Substitutions in an antibody Fv against a nucleoside diphosphate kinase regulator

The target is the nucleoside diphosphate kinase regulator from Burkholderiales, or possibly one domain of it: MNHITNSFRVLNELDHVRIDRLLSRKGQAGDTLNELLDDADIVPPRQVPGDVVTMYTRVIVLDLADGAQRTLTLCYPEDADASAGFVSVLSPIGTALLGRRAGEETQWTTPTGAVQRLRIVELLFQPEASGDYTR

The starting Fv, with its heavy and light chains each numbered sequentially: VH: QVQLQQSGAELVRPGTSVKISCKASGYDITNHHIGWVKQRPGHGLEWIGDILPGNGKGNYNEKFKGKATLTADTSSSTAYMQLSSLTSEDSAVYFCATAYNGGQYWGQGTTLTVSS VL: DIQMTQSSSSFSVSLGDRTTITCKASEDILSFLAWFQQKPGNAPRLLISGASDLQTGVPSRFSGSGSGKDYTLSITSLQTEDVATYYCQQYVDTSPTFGGGTKLEIK

Folding the sequences together gives this model.
């Protein structure tokens, strides 16, 4: 089955506003996340599709280079802990995941120029799908 | 059904520490922040901080840094708040709270009295 | 920190009347505002999020409105069980703040 690659990201409005405020406070850390925020389809939290990776979504990803699966939670920097699978939205992996859907592939370029690729296999928990629209 | 049950009232002396517990039942706490709120007469409600039990990291209101320490134990489904170097200004009712499955759930409150 | 101001600390109102409670933010909070009801001896109860989104189980006589920095909670046809203190809260930041509360009393 072909994966649908989609340039549109879907963000709930609260995530969009909070990330924008975070970038403004820390200075702009990377053009990729700013471009994501500028281009995203922004929806009210109650209208975000249940298959979208939002902030604090827990997701299974497949590393397309080695076939390994990992469980990650997308989070703000204060909650980041790579050993526990909590990845900051400011990190390359976090930026690549934000606003993508289950079944989609995403990629980022490492500081050394290597391209890394993931597939989003399944969402295990999405705050909006469990009725939490204020997280 | 989701329930947050807090430990009982505390009467303590100034300069000591206290640890208030918040036991959750009816859901897995791992990916749900548990927040803590202080209520003192004349001061309304103040957010102290929250903890994400899955990674054990607390996020704090600057006013409470150094005063409050948030921890959690996912195996016992319990969040904790430790208050240190207690003074009379710490006398208050303390609530834990979380959001789950379309609802918001609060503990019953823990009254702390700091008396010399 | 974003400061939330409820200018009236208490009101005395008549049963059946329409009542409004106001809340002002120190900066634009983009309608990321919640209203809580708290009765003596109880924990707060979430009534409204997103400035106007009524929580399940909250009577339809409660409504919220506003934008930017200025928000209101309205209660139509006031009932005896509505005697409580009402707090607004911004959650546009991950560090939320509450208003000082407005106590509602029946004449």
């Amino acid at each position: 089955m072909n994966h649908i690659t989609n340039s549109f990201r879907v963000l709930n409005e609260l995530d969009h506003v909070r990330i924008d405020r975070l970038l403004s406070r820390k200075g702009q850390a990377g053009d990729t996340l700013n471009e994501l925020l500028d281009d995203a389809d922004i929806v009210p939290p109650r209208q975000v599709p249940g298959d979208v990776v939002t902030m604090y979504t827990r997701v299974i990803v497949l590393d397309l280079a080695d076939g390994a699966q990992r469980t990650l939670t997308l989070c703000y920097p204060e909650d980041a802990d790579a050993s526990a699978g909590f990845v900051s939205v400011l990190s390359p992996i976090g930026t690549a995941l934000l606003g993508r859907r289950a079944g989609e592939e995403t990629q980022w370029t490492t500081p050394t120029g290597a391209v890394q690729r993931l597939r989003i296999v399944e969402l295990l928990f999405q705050p909006e799908a469990s009725g939490d629209y204020t997280r | 059904q989701v329930q947050l049950q807090q430990s009982g009232a505390e009467l303590v002396r100034p300069g000591t520490s206290v640890k208030i517990s918040c036991k959750a039942s009816g859901y897995d706490i791992t990916n749900h922040h548990i927040g803590w709120v202080k209520q003192r007469p004349g001061h309304g409600l103040e957010w102290i901080g929250d903890i994400l039990p899955g990674n054990g990291k607390g996020n704090y209101n600057e006013k409470f840094k150094g005063k409050a320490t948030l921890t959690a134990d996912t195996s016992s489904s319990t969040a904790y708040m430790q208050l240190s170097s207690l003074t009379s200004e710490d006398s208050a009712v303390y609530f834990c709270a979380t959001a789950y499955n379309g609802g918001q759930y609060w503990g019953q409150g823990t009254t702390l009295t700091v008396s010399s | 920190d974003i400061q939330m101001t409820q200018s009236s600390s208490s009101f005395s109102v008549s049963l059946g009347d329409r009542t409004t409670i106001t809340c002002k933010a120190s900066e634009d909070i983009l309608s990321f505002l919640a209203w809580f009801q708290q009765k003596p001896g109880n924990a707060p109860r979430l009534l409204i999020s997103g400035a106007s989104d009524l929580q399940t189980g909250v009577p339809s006589r409660f409504s919220g409105s506003g934008s930017g920095k200025d928000y209101t909670l309205s209660i139509t046809s006031l009932q005896t069980e509505d005697v409580a203190t009402y707090y607004c809260q911004q959650y546009v930041d991950t560090s939320p703040t509450f208003g000082g509360g407005t106590k509602l009393e029946i004449k």

Every structure described here, and every gain, loss or lack of change in binding, is computed rather than measured.

Q: Round 1. If we make light Y91W + V92H + T94D, do we lose affinity?

A: Yes, predicted affinity falls sharply. In the starting design, light Y91 rests against target L14 and T134, light V92 against target R21, and light T94 against target R18 and Y76. The backbones of light Y91 and V92 also hydrogen-bond to target R18. The variant cannot be placed reliably on the target, so its contacts are unknown, and no single substitution can be blamed. The starting design remains the running best.

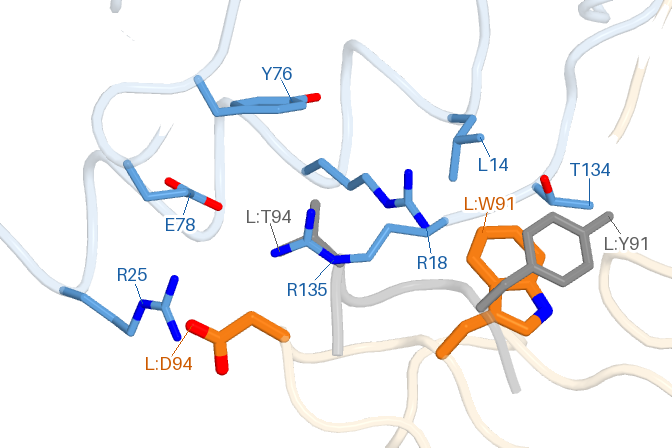
Light Y91W and T94D near target L14, R18, Y76 and T134, with old side chains gray, new ones orange and target residues blue. Throughout, dashed lines are the polar contacts of just the one model drawn; the text goes by what most predictions agree on, which may be fewer bonds.

Q: Round 2. Is binding lower or higher after heavy N55D + heavy Y100W + light Y91A?

A: Much lower, by prediction. Beforehand, heavy N55 hydrogen-bonds to the backbone of target D79 and touches target F86, while heavy Y100 only grazes target S130. The variant has no dependable bound structure. An aspartate might be repelled by target D79, and alanine removes the ring lying on target L14 and T134, but these possibilities cannot be separated. Nothing is kept.

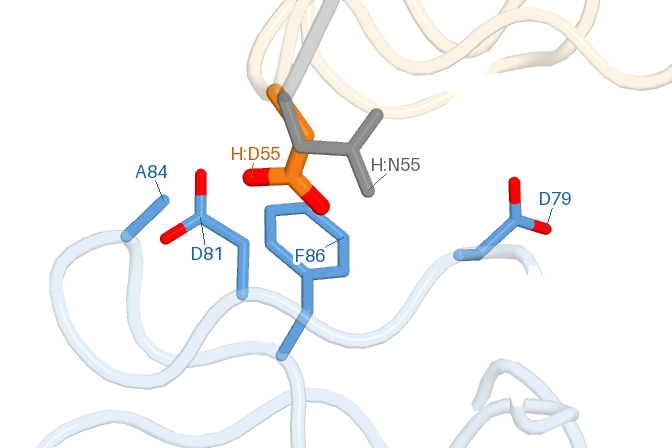
Heavy N55D with target D79, D81, A84 and F86, the variant overlaid on the earlier pose.

Q: Round 3. True or false: light E27Q strengthens binding.

A: False; predicted binding is essentially unchanged. Light E27 forms a salt bridge with target R21, whereas the uncharged glutamine hardly reaches it. The bridge seems to add little, perhaps because light D93 also pairs with that arginine. The running best keeps light E27.

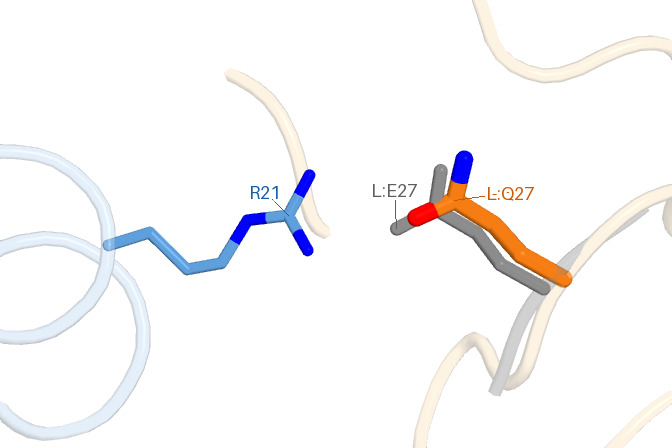
Light E27Q beside target R21.

Q: Round 4. If we make heavy H33G, do we lose affinity?

A: No, computed affinity is kept. Heavy H33 lies against target Y56 and R135 and hydrogen-bonds to target D79 and R135. Glycine retains only a glancing contact with target R135, and heavy K57 loses its hydrogen bond to the backbone of target A80. The contacts do not explain why these losses cost so little. The substitution is not carried forward.

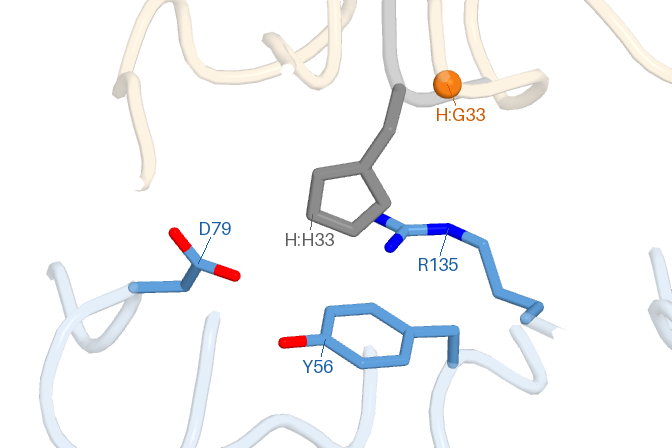
Heavy H33G with target Y56, D79 and R135.

Q: Round 5. Is binding lower or higher after heavy K57R?

A: Neither; it is predicted to be essentially the same. Like lysine, arginine touches target D79 and hydrogen-bonds to the backbone of target A80, although the contact with target D81 goes. Either long, positive side chain appears to suit this acidic patch. The lysine stays.

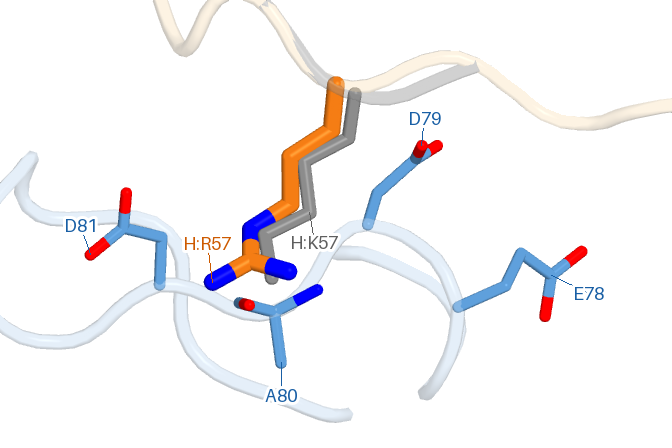
Heavy K57R with target E78, D79, A80 and D81.

Q: Round 6. True or false: light L30I strengthens binding.

A: False; modelled binding hardly moves. Leucine and isoleucine both sit against target V17. They are hydrophobic and equal in size, and the difference in branching seems unimportant here. The running best is unchanged.

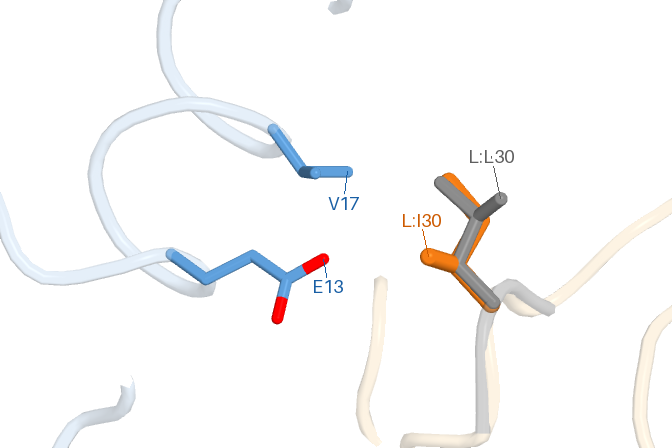
Light L30I near target E13 and V17.

Q: Round 7. If we make heavy N101V, do we lose affinity?

A: No, affinity is expected to hold. Heavy N101 and target S130 share a hydrogen bond between their backbones, which needs no particular side chain. Valine preserves it and adds some contact with the same serine, to no clear benefit. The asparagine stays.

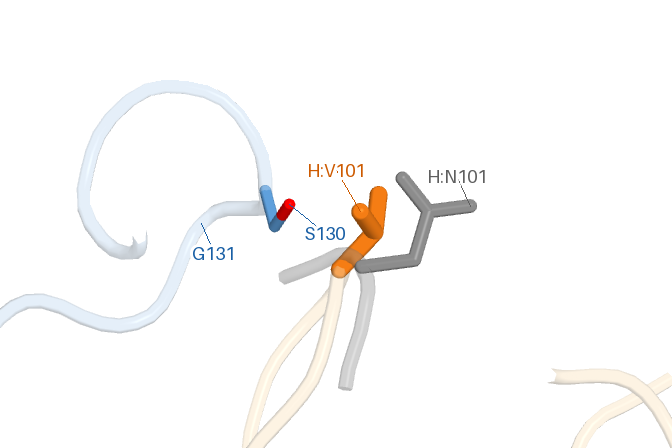
Heavy N101V beside target S130 and G131.

Q: Round 8. Is binding lower or higher after heavy G54F + light F32K + light V92E?

A: Far lower, according to the prediction. In the running best, heavy G54 just brushes target A84 and F86, light F32 covers target E13, L14 and V17, and light V92 meets target R21 while its backbone bonds to target R18. No trustworthy placement emerges for the variant. Putting a charged lysine against target L14 and V17 is a plausible cause, but the other substitutions may matter too. All are dropped.

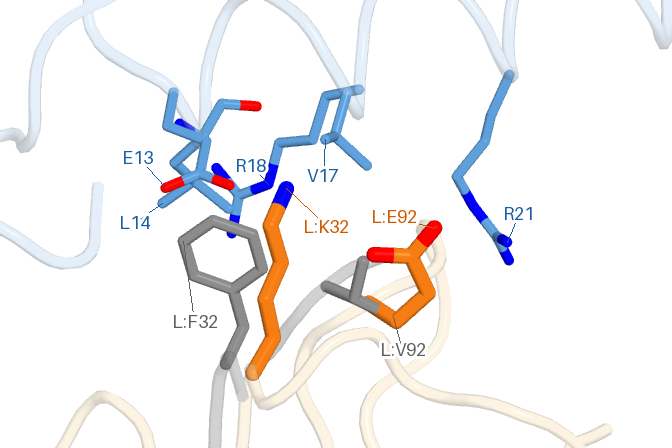
Light F32K and V92E with target E13, L14, V17, R18 and R21, the variant overlaid on the earlier pose.

Q: Round 9. True or false: light Y91L strengthens binding.

A: False; predicted binding gets weaker. Leucine keeps the backbone hydrogen bond to target R18 and the contact with target T134, but no longer reaches target L14. Elsewhere, light F32 leaves target V17, heavy A99 leaves target D132, and heavy K57 loses its bond to target A80, although heavy D50 gains a salt bridge to target R135. The tyrosine ring probably helps seat the Fv by spanning target L14 and T134, which would also fit rounds 1 and 2. Light Y91 stays.

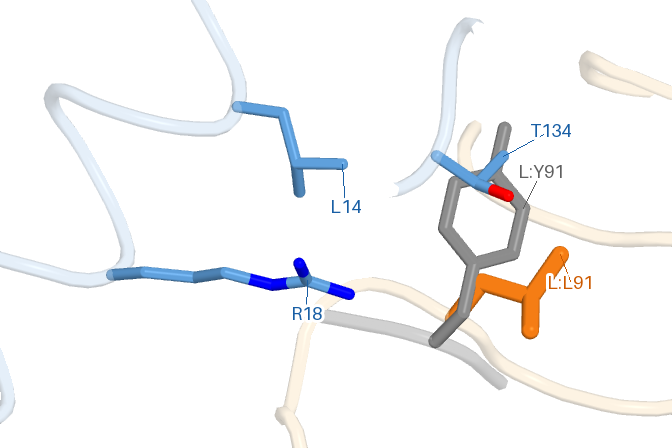
Light Y91L with target L14, R18 and T134.

Q: Round 10. If we make light L30Y, do we lose affinity?

A: No, we are predicted to gain it. Tyrosine lies against target V17, as leucine does, while heavy A99 eases away from target D132. With no new partner, the contacts alone do not explain the gain. A broad ring may cover the valine better than leucine or isoleucine can. Light L30Y enters the running best.

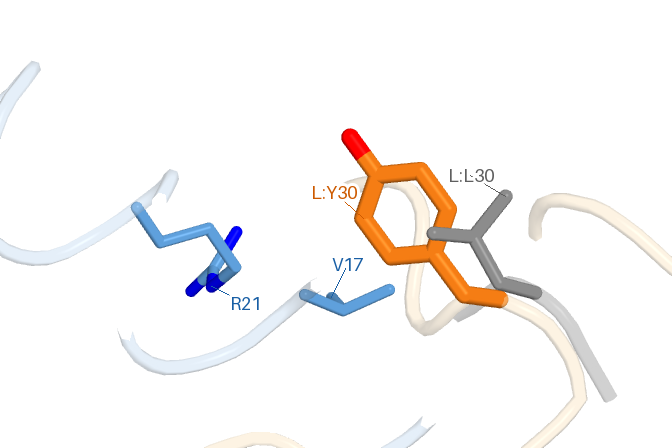
Light L30Y near target V17 and R21.

Q: Round 11. Is binding lower or higher after heavy A99P + N101D + G102D?

A: Higher, as modelled. Heavy P99 settles against target D132, which alanine only skims, and heavy D101 keeps the backbone bond to target S130. Heavy G102 bonds through its backbone to target S130 and G131; the aspartate retains the latter bond, leans on target Y133 and forms a salt bridge with target R46. Heavy Y100 also closes on target S130, while heavy N31 loses a hydrogen bond to target T73 and heavy N55 loses touch with target D81. The new charge pair and a loop stiffened by proline could both help, but neither is isolated here. All three substitutions join the running best.

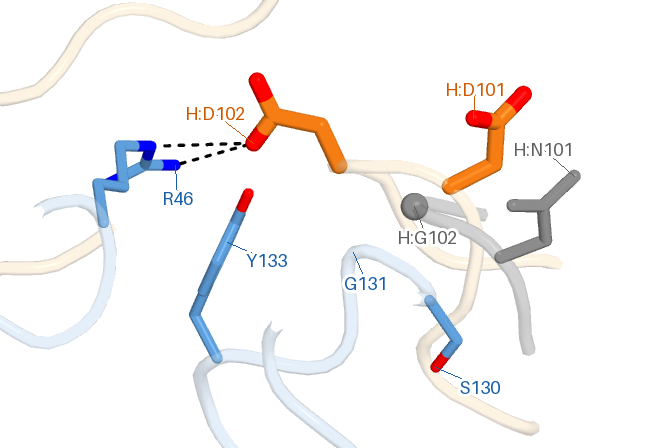
Heavy N101D and G102D with target R46, S130, G131 and Y133.

Q: Round 12. True or false: heavy P99L strengthens binding.

A: False; computed binding weakens. Leucine still touches target D132, but heavy H33 and L52 both come off target Y56, and heavy H33 loses its hydrogen bond to target D79. A larger residue without proline's backbone constraint may shift the neighbouring loops. The proline is retained.

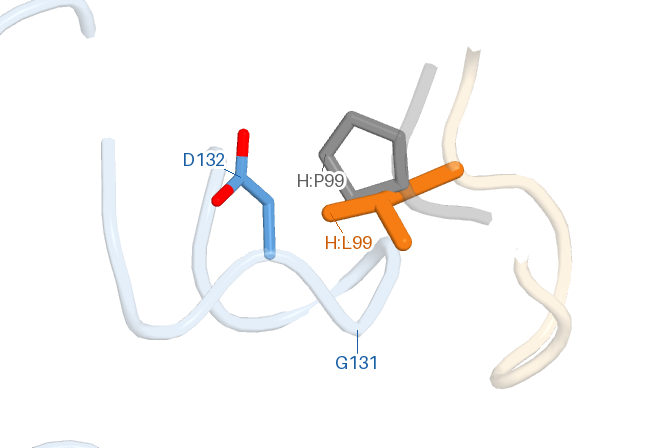
Heavy P99L near target G131 and D132, the old binder overlaid on the new pose.

Q: Round 13. If we make heavy G54A, do we lose affinity?

A: No, predicted affinity rises. Glycine scarcely reaches target F86, whereas alanine rests against it. The added methyl group probably fills a small hydrophobic gap. Heavy H33 loses its hydrogen bond to target D79, which round 4 also suggests is dispensable. Heavy G54A is added to the running best.

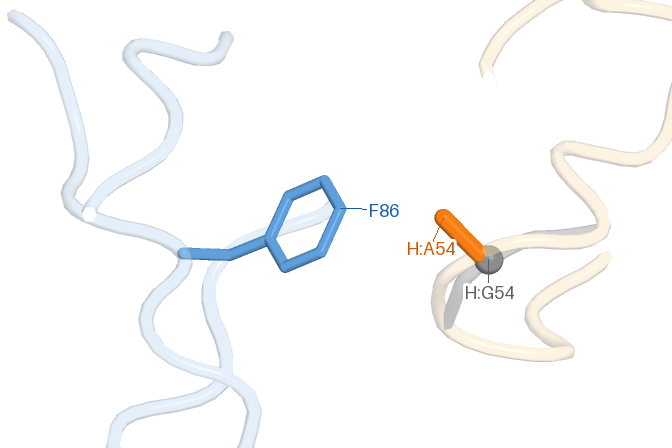
Heavy G54A beside target F86.

Q: Round 14. Is binding lower or higher after heavy P99Y?

A: Lower, by prediction. Tyrosine extends the contact with target D132 to target S130 and G131. Heavy D102 gains a backbone bond to target S130, and light D53 meets target R46. However, heavy N31, N55 and K57 stop resting on target F125, F86 and D79, respectively. As with leucine, bulk here seems to unsettle other loops, despite the extra local contact. Proline stays.

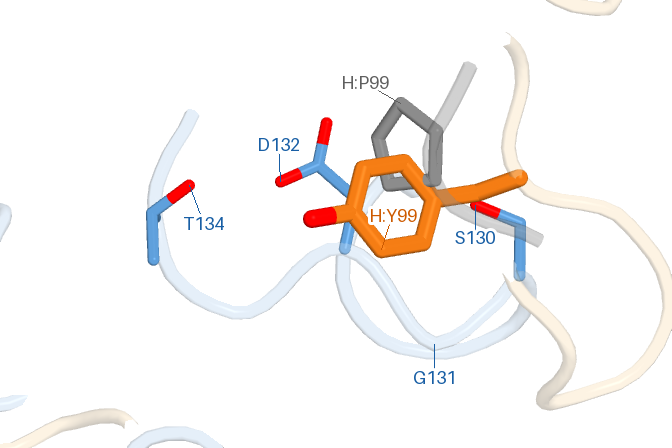
Heavy P99Y with target S130, G131, D132 and T134, the old binder overlaid on the new pose.

Q: Round 15. True or false: heavy K57Y strengthens binding.

A: False; expected binding is about the same. Lysine touches target D79 and bonds to the backbone of target A80. Tyrosine instead bonds to the backbone of target D79 and lies on target A84 and F86. Heavy N31 and H32 gain hydrogen bonds to the target backbone at L124 and S130, respectively, but heavy H32 leaves target F125, and heavy H33 and L52 leave target Y56. Gains and losses appear to cancel, and the lysine is kept.

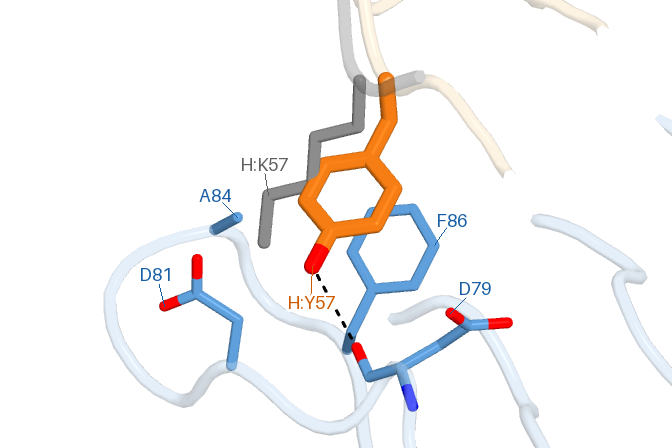
Heavy K57Y with target D79, D81, A84 and F86, the old binder overlaid on the new pose.

Q: Round 16. If we make heavy N31D, do we lose affinity?

A: No, modelled affinity is kept. Aspartate maintains the contact with target F125 and adds a salt bridge to target R58, while light Q55 gains a hydrogen bond to target R46. The bridge may only repay the cost of stripping water from its charges. The running best keeps heavy N31.

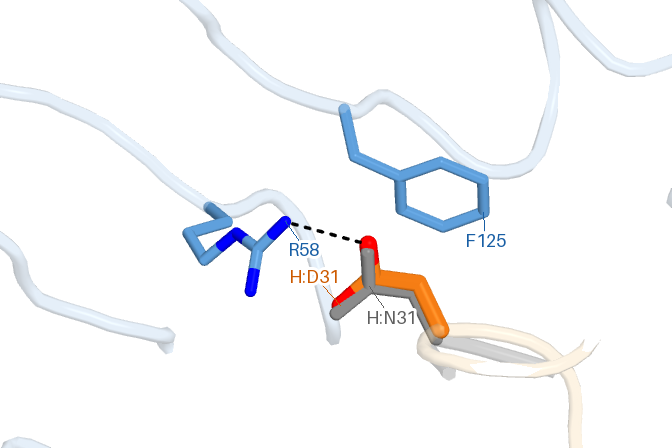
Heavy N31D with target R58 and F125.

The best design overall comes from round 13 and carries light L30Y with heavy G54A + A99P + N101D + G102D. It is predicted to bind far better than the start, through a confidently modelled interface.

Its sequence: VH: QVQLQQSGAELVRPGTSVKISCKASGYDITNHHIGWVKQRPGHGLEWIGDILPANGKGNYNEKFKGKATLTADTSSSTAYMQLSSLTSEDSAVYFCATPYDDGQYWGQGTTLTVSS VL: DIQMTQSSSSFSVSLGDRTTITCKASEDIYSFLAWFQQKPGNAPRLLISGASDLQTGVPSRFSGSGSGKDYTLSITSLQTEDVATYYCQQYVDTSPTFGGGTKLEIK

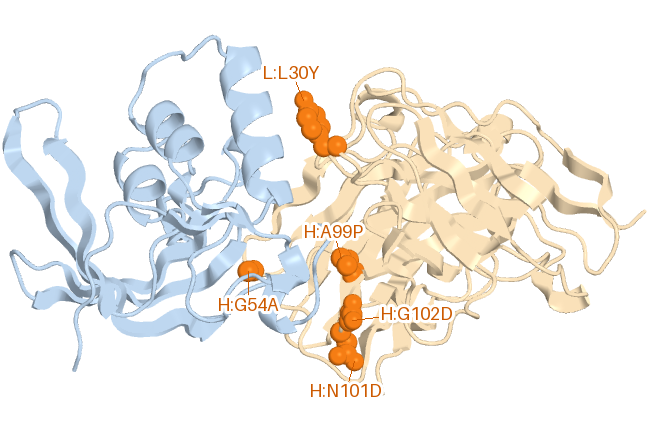
The whole final complex, with the target pale blue, the Fv pale orange and side chains that differ from the start as orange spheres.

On the light chain, the predictions favor aromatic side chains against target L14 and V17: tyrosine at light 30, with light F32 and Y91 left in place. Every variant that replaces light Y91 fares worse, while the case for light F32 rests on its contacts and a combined substitution. Light 91 to 94 also hold target R18 and R21, partly through backbone bonds, so rewriting that stretch looks risky.

On the heavy chain, they favor a small alanine at 54 against target F86, and the combination of heavy P99, D101 and D102, which follows the target loop from S130 to Y133 and offers a negative charge to target R46. Bulky leucine or tyrosine at heavy 99 is best avoided. Light 27 and heavy 31, 33, 57 and 101 tolerate the single substitutions tried, and an extra salt bridge does not by itself ensure tighter predicted binding. Overall, the predictions favor a closer local fit that leaves the neighbouring loops seated on the target.